The target was a C-type lysozyme inhibitor domain-containing protein from Vibrio.

Target sequence: MKPYFLMFLPLTVAAYEPVMIACPVNEEVTVSWEVKEDSLIHKIDSNRSALQSNTYTITNKNLFGELKFQNQDGDRFTTGDIMWRENANYLYTRFAVLNGKGELMSAQVQELKNCTFD

Starting minibinder sequence: DPDLAKLARLIIKLANAENKDEAFRRLDKVMKQIAKISKKTDDSELKKALYKISEAAFDRAKEYVDQQ

In silico complex, binder last:
């Protein structure tokens, strides 16, 4: 008998994360996140404008549906957090934008409800 | 500084929230005040500190999510 069967149970607790999170904001706009191993793809899909898509590097994940992300684009540094609870159908986000000197340019939070998790 | 005093009061209100929905509504006000201060000041160290404060405020509000 290989005793390490029981040693792998903690790893399975950490394995649950959705591949895609999609949240309707209103009748015209859906926001989504595709969660990959090291990257996060954030999309804003609107029937009135072209799809907006941004790819971020995931810098930290925890066991309970939370992750931190960032992206550097020239002097613009975007960073933030997302936290979701699949059993409650919601997601919270924080976005912050800093300039090349590390100075805060903007910050916002958003609560999104009625999210689907795949 | 009256803008910083208001920020401190908003953070105290966030810390005293009774539930998740209240915490995130108060967090939104904290974030808006942070943005206002960041736009008005030329103090680079304050702008860097405001980023750290925004992250800490979000972390504080997250503590309410699993209390319900």
């Amino acid at each position: 008998m290989k005793p390490y069967f029981l040693m792998f149970l903690p790893l399975t607790v950490a394995a649950y994360e959705p591949v895609m999170i999609a949240c309707p904001v209103n009748e015209e706009v859906t926001v989504s996140w595709e969660v990959k191993e090291d990257s996060l793809i954030h999309k804003i899909d609107s029937n009135r404008s072209a799809l907006q898509s941004n790819t971020y590097t995931i810098t930290n994940k925890n066991l309970f549906g939370e992750l931190k992300f960032q992206n550097q684009d020239g002097d613009r540094f975007t960073t933030g957090d997302i936290m979701w609870r699949e059993n409650a159908n919601y997601l919270y986000t924080r976005f912050a934008v800093l300039n090349g000197k590390g100075e805060l340019m903007s910050a916002q939070v958003q609560e999104l409800k009625n999210c689907t998790f795949d | 500084d009256p803008d910083l005093a208001k920020l401190a009061r908003l953070i105290i209100k966030l810390a005293n929230a009774e539930n998740k929905d209240e915490a995130f509504r108060r967090l939104d006000k904290v974030m808006k005040q942070i943005a206002k201060i960041s736009k008005k000041t030329d103090d680079s160290e304050l702008k860097k500190a405001l980023y750290k404060i925004s992250e800490a405020a979000f972390d504080r509000a997250k503590e309410y999510v699993d209390q319900q």

All structures and changes in binding described here were predicted by computation, and none was measured.

The first mutant carried K20A in helix 2 of the binder, where Lys20 lay against target Tyr90 and Tyr92 and hydrogen-bonded to the latter. The prediction was no change in binding, and the starting design remained the incumbent. Ala20 made no lasting contact with the target, while binder Asp21 gained a salt bridge to target Lys113, which may have offset the loss.

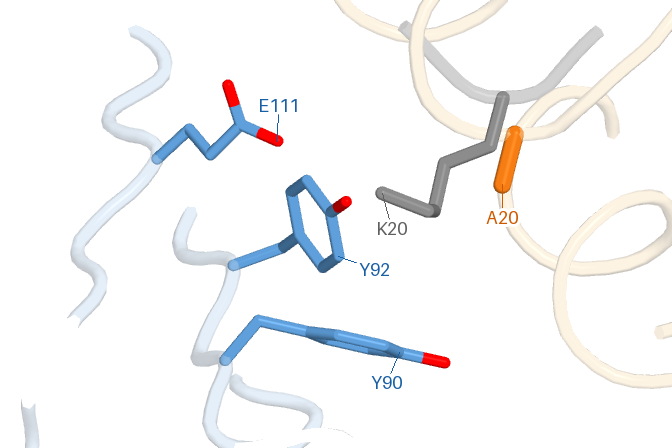
K20A near target Tyr90, Tyr92 and Glu111, with the old side chain in gray, the new one in orange and target residues in blue. Each close-up shows one of several predicted models, with close polar atoms joined by dashes; a bond that most other predictions lack is treated as absent in the text.

A35V enlarged a helix 2 alanine that had no stable contact with the target. The change was predicted to favor complex formation and was carried forward. Val35 rested on target Ser106 and Ala107, and binder Val65 gained contact with target Tyr92. The branched side chain probably filled space over this strand that alanine was too short to occupy.

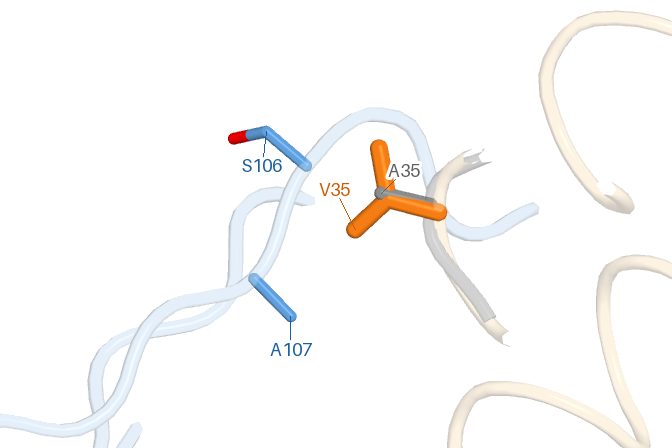
A35V beside target Ser106 and Ala107.

S38A and F58T were made together. Binder Ser38, in helix 2, hydrogen-bonded to the backbone of target Leu104, and Phe58, in helix 3, lay against target Asp81, Tyr92, Thr93 and Arg94. The pair seemed not to matter for predicted binding and was set aside. Ala38 only grazed Leu104, Thr58 retained Tyr92 and Arg94, and binder Glu55 lost its interactions with target Lys68 and Arg94. Glu55 was also no longer near the like charge of Asp81, a possible compensation.

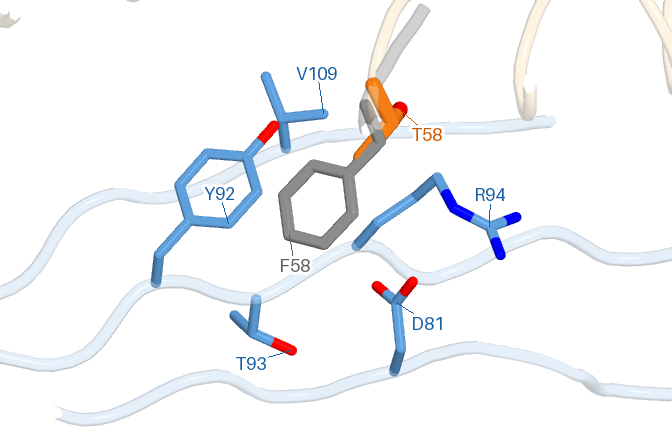
F58T among target Asp81, Tyr92, Thr93, Arg94 and Val109.

F58W placed a larger ring where the same phenylalanine met target Asp81 and Tyr92 through Arg94. The computation suggested better binding to the target, and this mutant became the incumbent. Trp58 kept those contacts, reached target Met83 and hydrogen-bonded to Asp81, while binder Glu55 shed the same interactions as before. The indole plausibly suited this site because it combines a broad packing face with an NH group that can donate to a carboxylate.

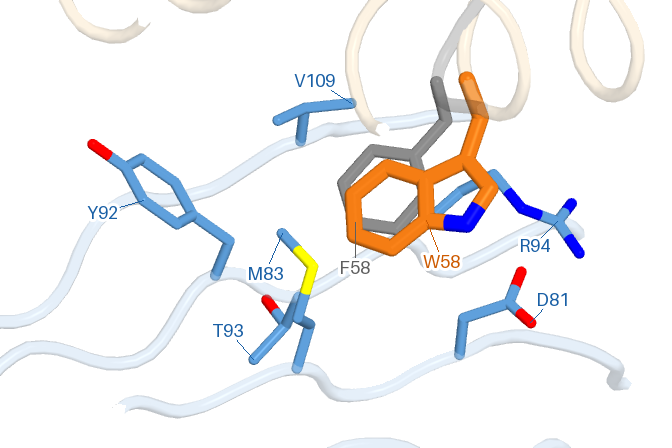
F58W among target Asp81, Met83, Tyr92, Thr93 and Arg94.

K62R replaced a helix 3 lysine that formed a salt bridge with target Glu66, touched Met83 and sat near the like-charged Lys68. With arginine, the binder's engagement was expected to be preserved, and the incumbent stood. Arg62 kept the salt bridge and the Met83 contact, so either cation apparently served; leaving the vicinity of Lys68 brought no evident benefit.

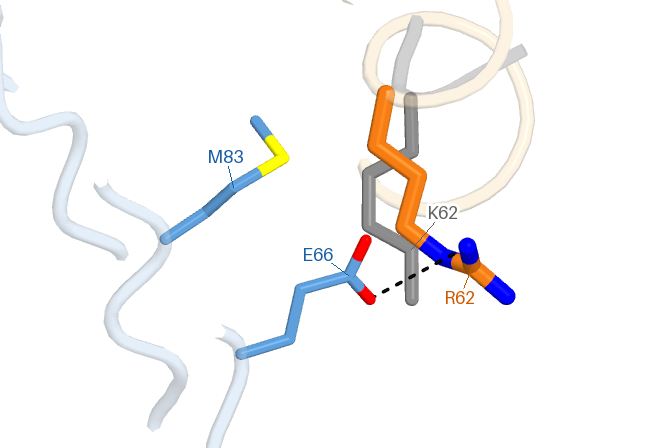
K62R beside target Glu66 and Met83.

D28E lengthened a helix 2 aspartate that only brushed target Val109. Relative to the incumbent, the predicted outcome was a wash, and the change was not kept. Glu28 did settle against Val109, but a flexible, charged side chain presumably gained little from meeting a nonpolar one.

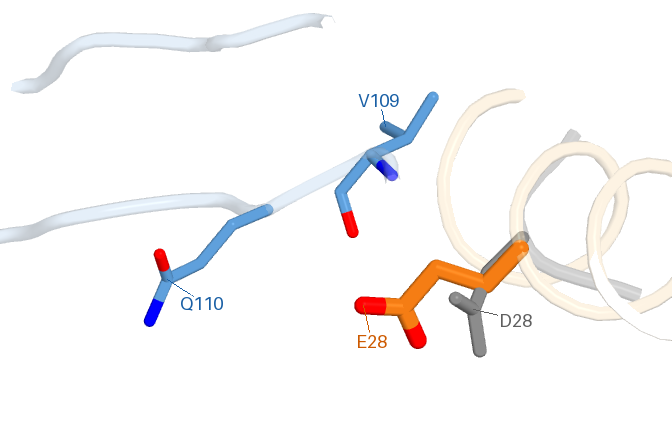
D28E near target Val109 and Gln110.

F24I altered helix 2 where Phe24 rested on target Met83 and Tyr92. The prediction was a far worse binder, and phenylalanine was retained. Ile24 touched Tyr92 but not Met83. Binder Lys20, Trp58 and Val65 also lost contact with target Tyr90, Met83 and Arg85, respectively, although Val65 picked up Tyr92. Since isoleucine is also hydrophobic, the size and flat shape of the ring were probably what supported the surrounding packing.

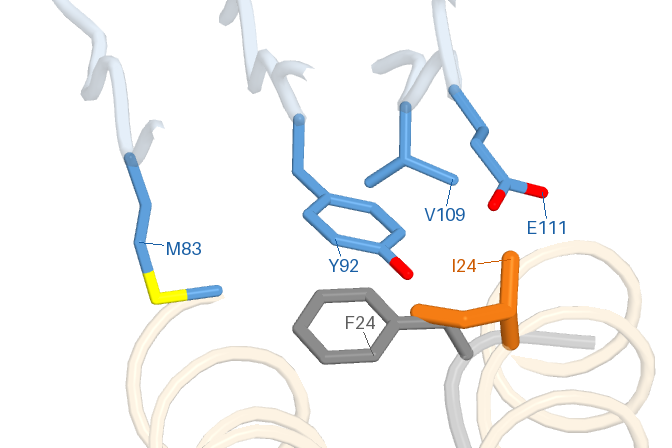
F24I among target Met83, Tyr92, Val109 and Glu111.

The next mutant combined K20M with Y51H. Binder Lys20 engaged target Tyr90 and Tyr92, while Tyr51, in helix 3, covered target Thr79, Ala96, Leu98 and Leu104. As modelled, the pair likely left complex formation unaffected, and it was not adopted. Met20 lay on both tyrosines without the hydrogen bond, His51 kept only Leu98 and Leu104, and binder Trp58 lost its hydrogen bond to target Asp81. The contacts did not explain why these losses were tolerated, but the result cautioned against crediting the advantage of Trp58 to that bond alone.

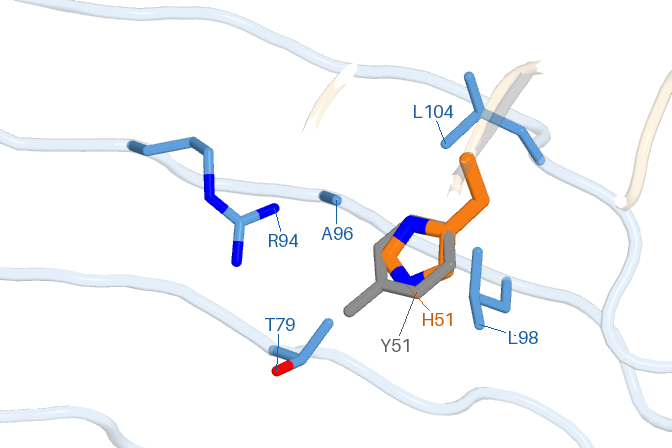
Y51H among target Thr79, Ala96, Leu98 and Leu104.

F24K put a flexible cation in place of the binder ring that contacted target Met83 and Tyr92. It seemed to hurt predicted binding severely and was discarded. Lys24 touched Tyr92 and formed a salt bridge with target Glu111, but lost Met83, while binder Lys20 gave up its contact with target Tyr90 and its hydrogen bond to Tyr92. A new charge pair apparently could not replace aromatic packing here.

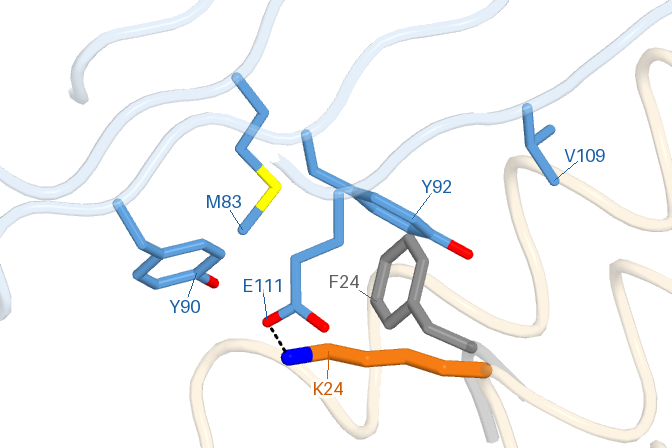
F24K among target Met83, Tyr90, Tyr92 and Glu111.

F24L and V35L introduced leucines into helix 2, where Phe24 met target Met83 and Tyr92 and Val35 met target Ser106 and Ala107. The calculation pointed to much poorer binding, and the incumbent stood. Leu24 kept only Tyr92, Leu35 kept only Ser106, and binder Met31 parted from target Arg94. Removal of the ring was a plausible cause, given the earlier changes at position 24, but the share due to V35L could not be separated.

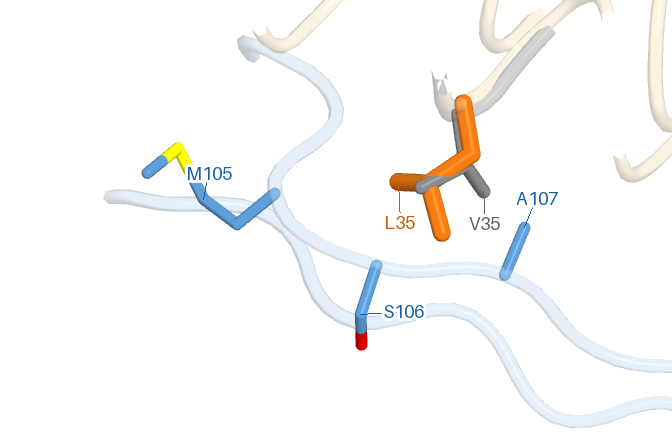
V35L beside target Met105, Ser106 and Ala107.

F24N was paired with Y51L, changing the binder ring on target Met83 and Tyr92 and the one on target Thr79, Ala96, Leu98 and Leu104. With both changes, engagement was expected to be greatly impaired, and neither was kept. Asn24 touched Tyr92 and hydrogen-bonded to target Glu111, Leu51 reached only Leu98, and binder Lys47 lost its backbone hydrogen bond to Leu104. The result was again consistent with a need for Phe24, although Y51L may have contributed.

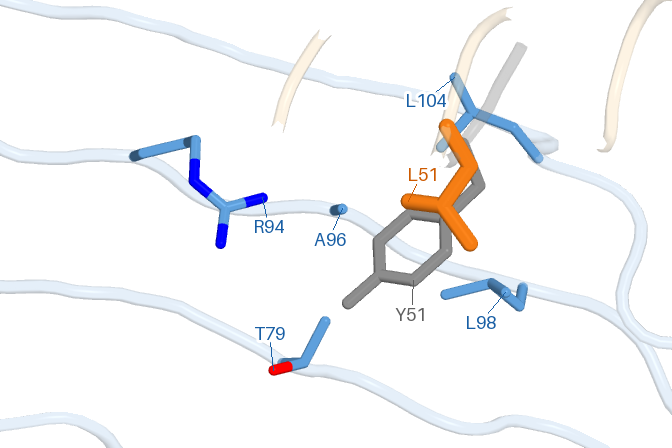
Y51L among target Thr79, Ala96, Leu98 and Leu104.

S54N and A61F both lay in helix 3, where Ser54 scarcely reached target Arg94 and Ala61 had no persistent target contact. Against the incumbent, the predicted outcome was a gain, and both were carried forward. Asn54 hydrogen-bonded to Arg94, and Phe61 lay on target Met83 and Tyr92. Binder Phe24 exchanged Met83 for target Val109, Gln110 and Glu111, while binder Lys20 and Met31 lost contact with target Tyr90 and Arg94, respectively. The added ring may have extended the aromatic cluster around Tyr92, but this mutant could not distinguish that effect from the new hydrogen bond.

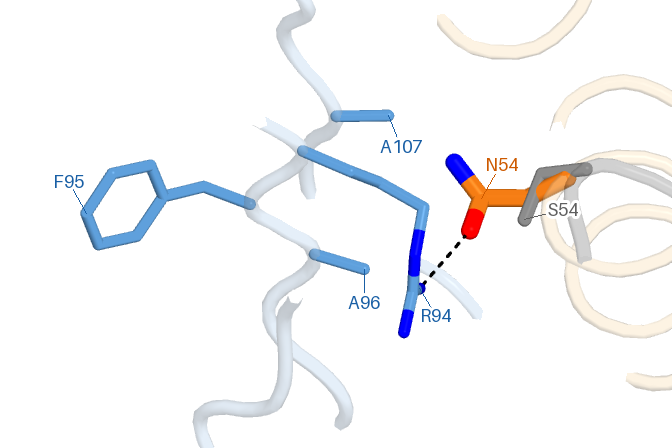
S54N near target Arg94, Phe95, Ala96 and Ala107.

S44H replaced a helix 3 serine that hydrogen-bonded to target Glu103. No change in binding was predicted, and serine stayed. His44 kept the bond and also leaned on target Lys101 and Glu103. Extra contact with these charged loop residues probably buried too little nonpolar surface to matter.

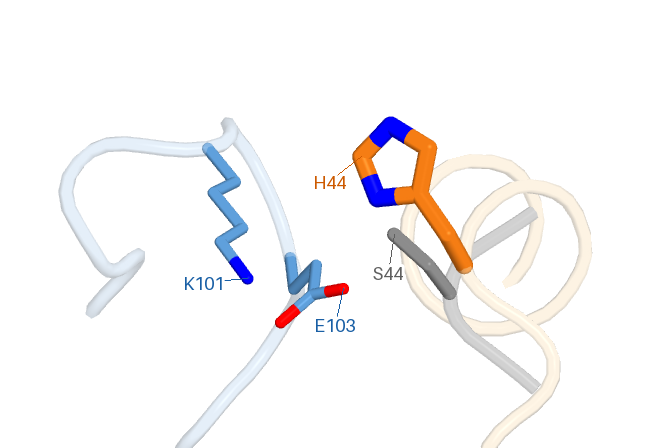
S44H beside target Lys101 and Glu103.

K47H changed a helix 3 lysine that lay against target Glu103 and shared a backbone-to-backbone hydrogen bond with target Leu104. It was predicted to leave complex formation unaffected and was not retained. His47 still touched Glu103 and bonded to the Leu104 backbone. Elsewhere contacts were traded: binder Met31 reached target Ala107, for example, while binder Ser44 lost its bond to Glu103. The lysine's charge thus appeared dispensable.

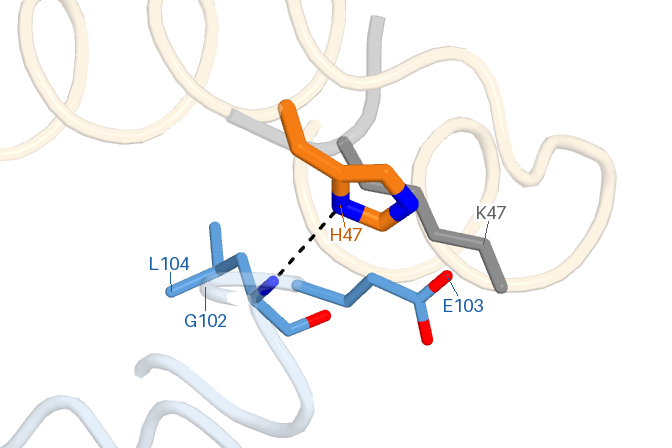
K47H beside target Gly102, Glu103 and Leu104.

Y51L was then combined with the reversion N54S. Binder Tyr51 covered target Thr79, Ala96, Leu98 and Leu104, and binder Asn54 hydrogen-bonded to target Arg94. The pair appeared to make no difference to computed binding, and the incumbent stood. Leu51 kept Leu98 and Leu104, Ser54 hardly reached Arg94, and binder Met31 regained contact with that arginine. This pointed to Phe61 as the likelier source of the earlier gain, and to F24N as the main liability when paired with Y51L, although neither had been tested alone.

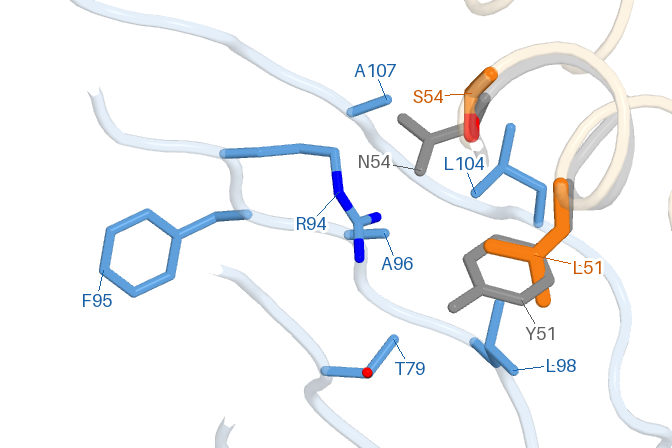
Y51L and N54S among target Thr79, Arg94, Ala96, Leu98 and Leu104.

S44N returned to the binder serine that hydrogen-bonded to target Glu103. Modelling suggested unchanged binding, and the change was dropped. Asn44 touched Glu103 without the hydrogen bond, implying that this bond contributed little.

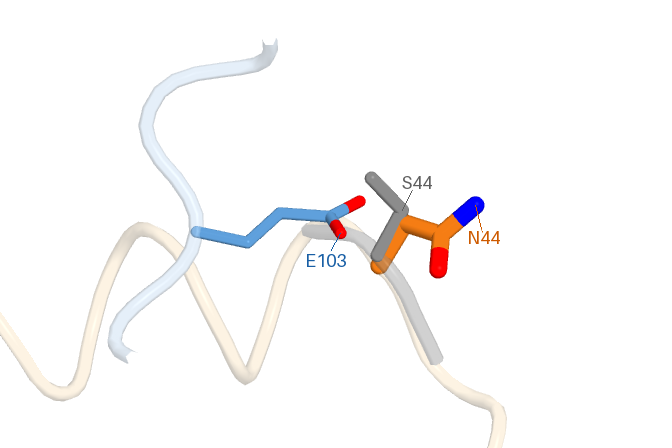
S44N beside target Glu103.

L50Q put a polar side chain in helix 3 where Leu50 contacted target Leu104. The binder's engagement was expected to be preserved, and the incumbent was again retained. Gln50 still lay against Leu104, perhaps because its methylene groups could supply the packing that leucine had provided.

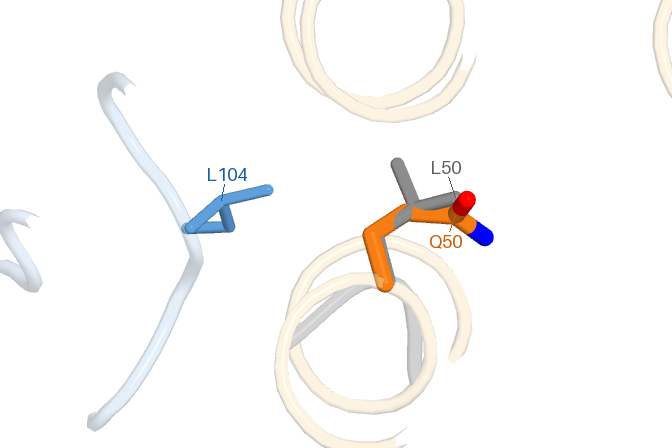
L50Q beside target Leu104.

The best design overall carried A35V, S54N, F58W and A61F. It was predicted to bind far better than the starting design, and its interface was modelled with confidence.

Final sequence: DPDLAKLARLIIKLANAENKDEAFRRLDKVMKQIVKISKKTDDSELKKALYKINEAAWDRFKEYVDQQ

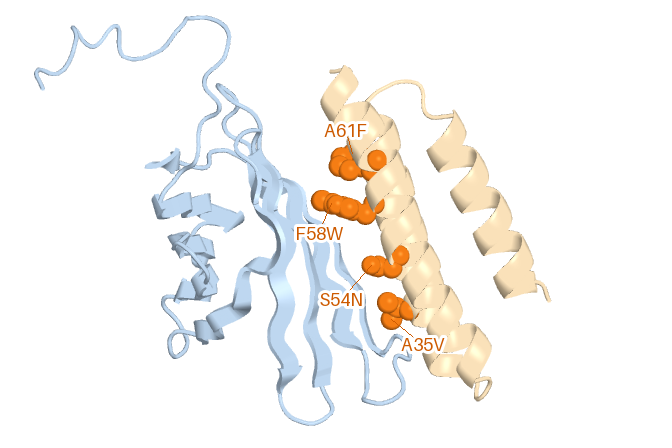
The final complex, with the target in pale blue, the binder in pale orange and the side chains that differ from the start as orange spheres.

Taken together, the predictions favored a binder whose helices 2 and 3 laid large aromatic side chains on the target strands around Met83, Tyr92 and Val109. On the binder, this meant phenylalanine at position 24, tryptophan at 58 within reach of target Asp81, and probably phenylalanine at 61, which entered together with Asn54. Valine was favored over alanine at position 35, facing target Ser106 and Ala107. The best design also paired binder Lys62 with target Glu66, where arginine served equally, and binder Asp66 with target Arg85, a salt bridge that was never varied.

Binder positions 20, 28, 38, 44, 47, 50, 51 and 54 appeared more tolerant, although some were changed only in pairs, and changes facing the target loop from Lys101 to Leu104 brought no predicted gain. What the predictions most clearly disfavored was replacing Phe24: every mutant lacking it fared far worse, whether the substitute was aliphatic, polar or charged, and even when it formed a new salt bridge or hydrogen bond.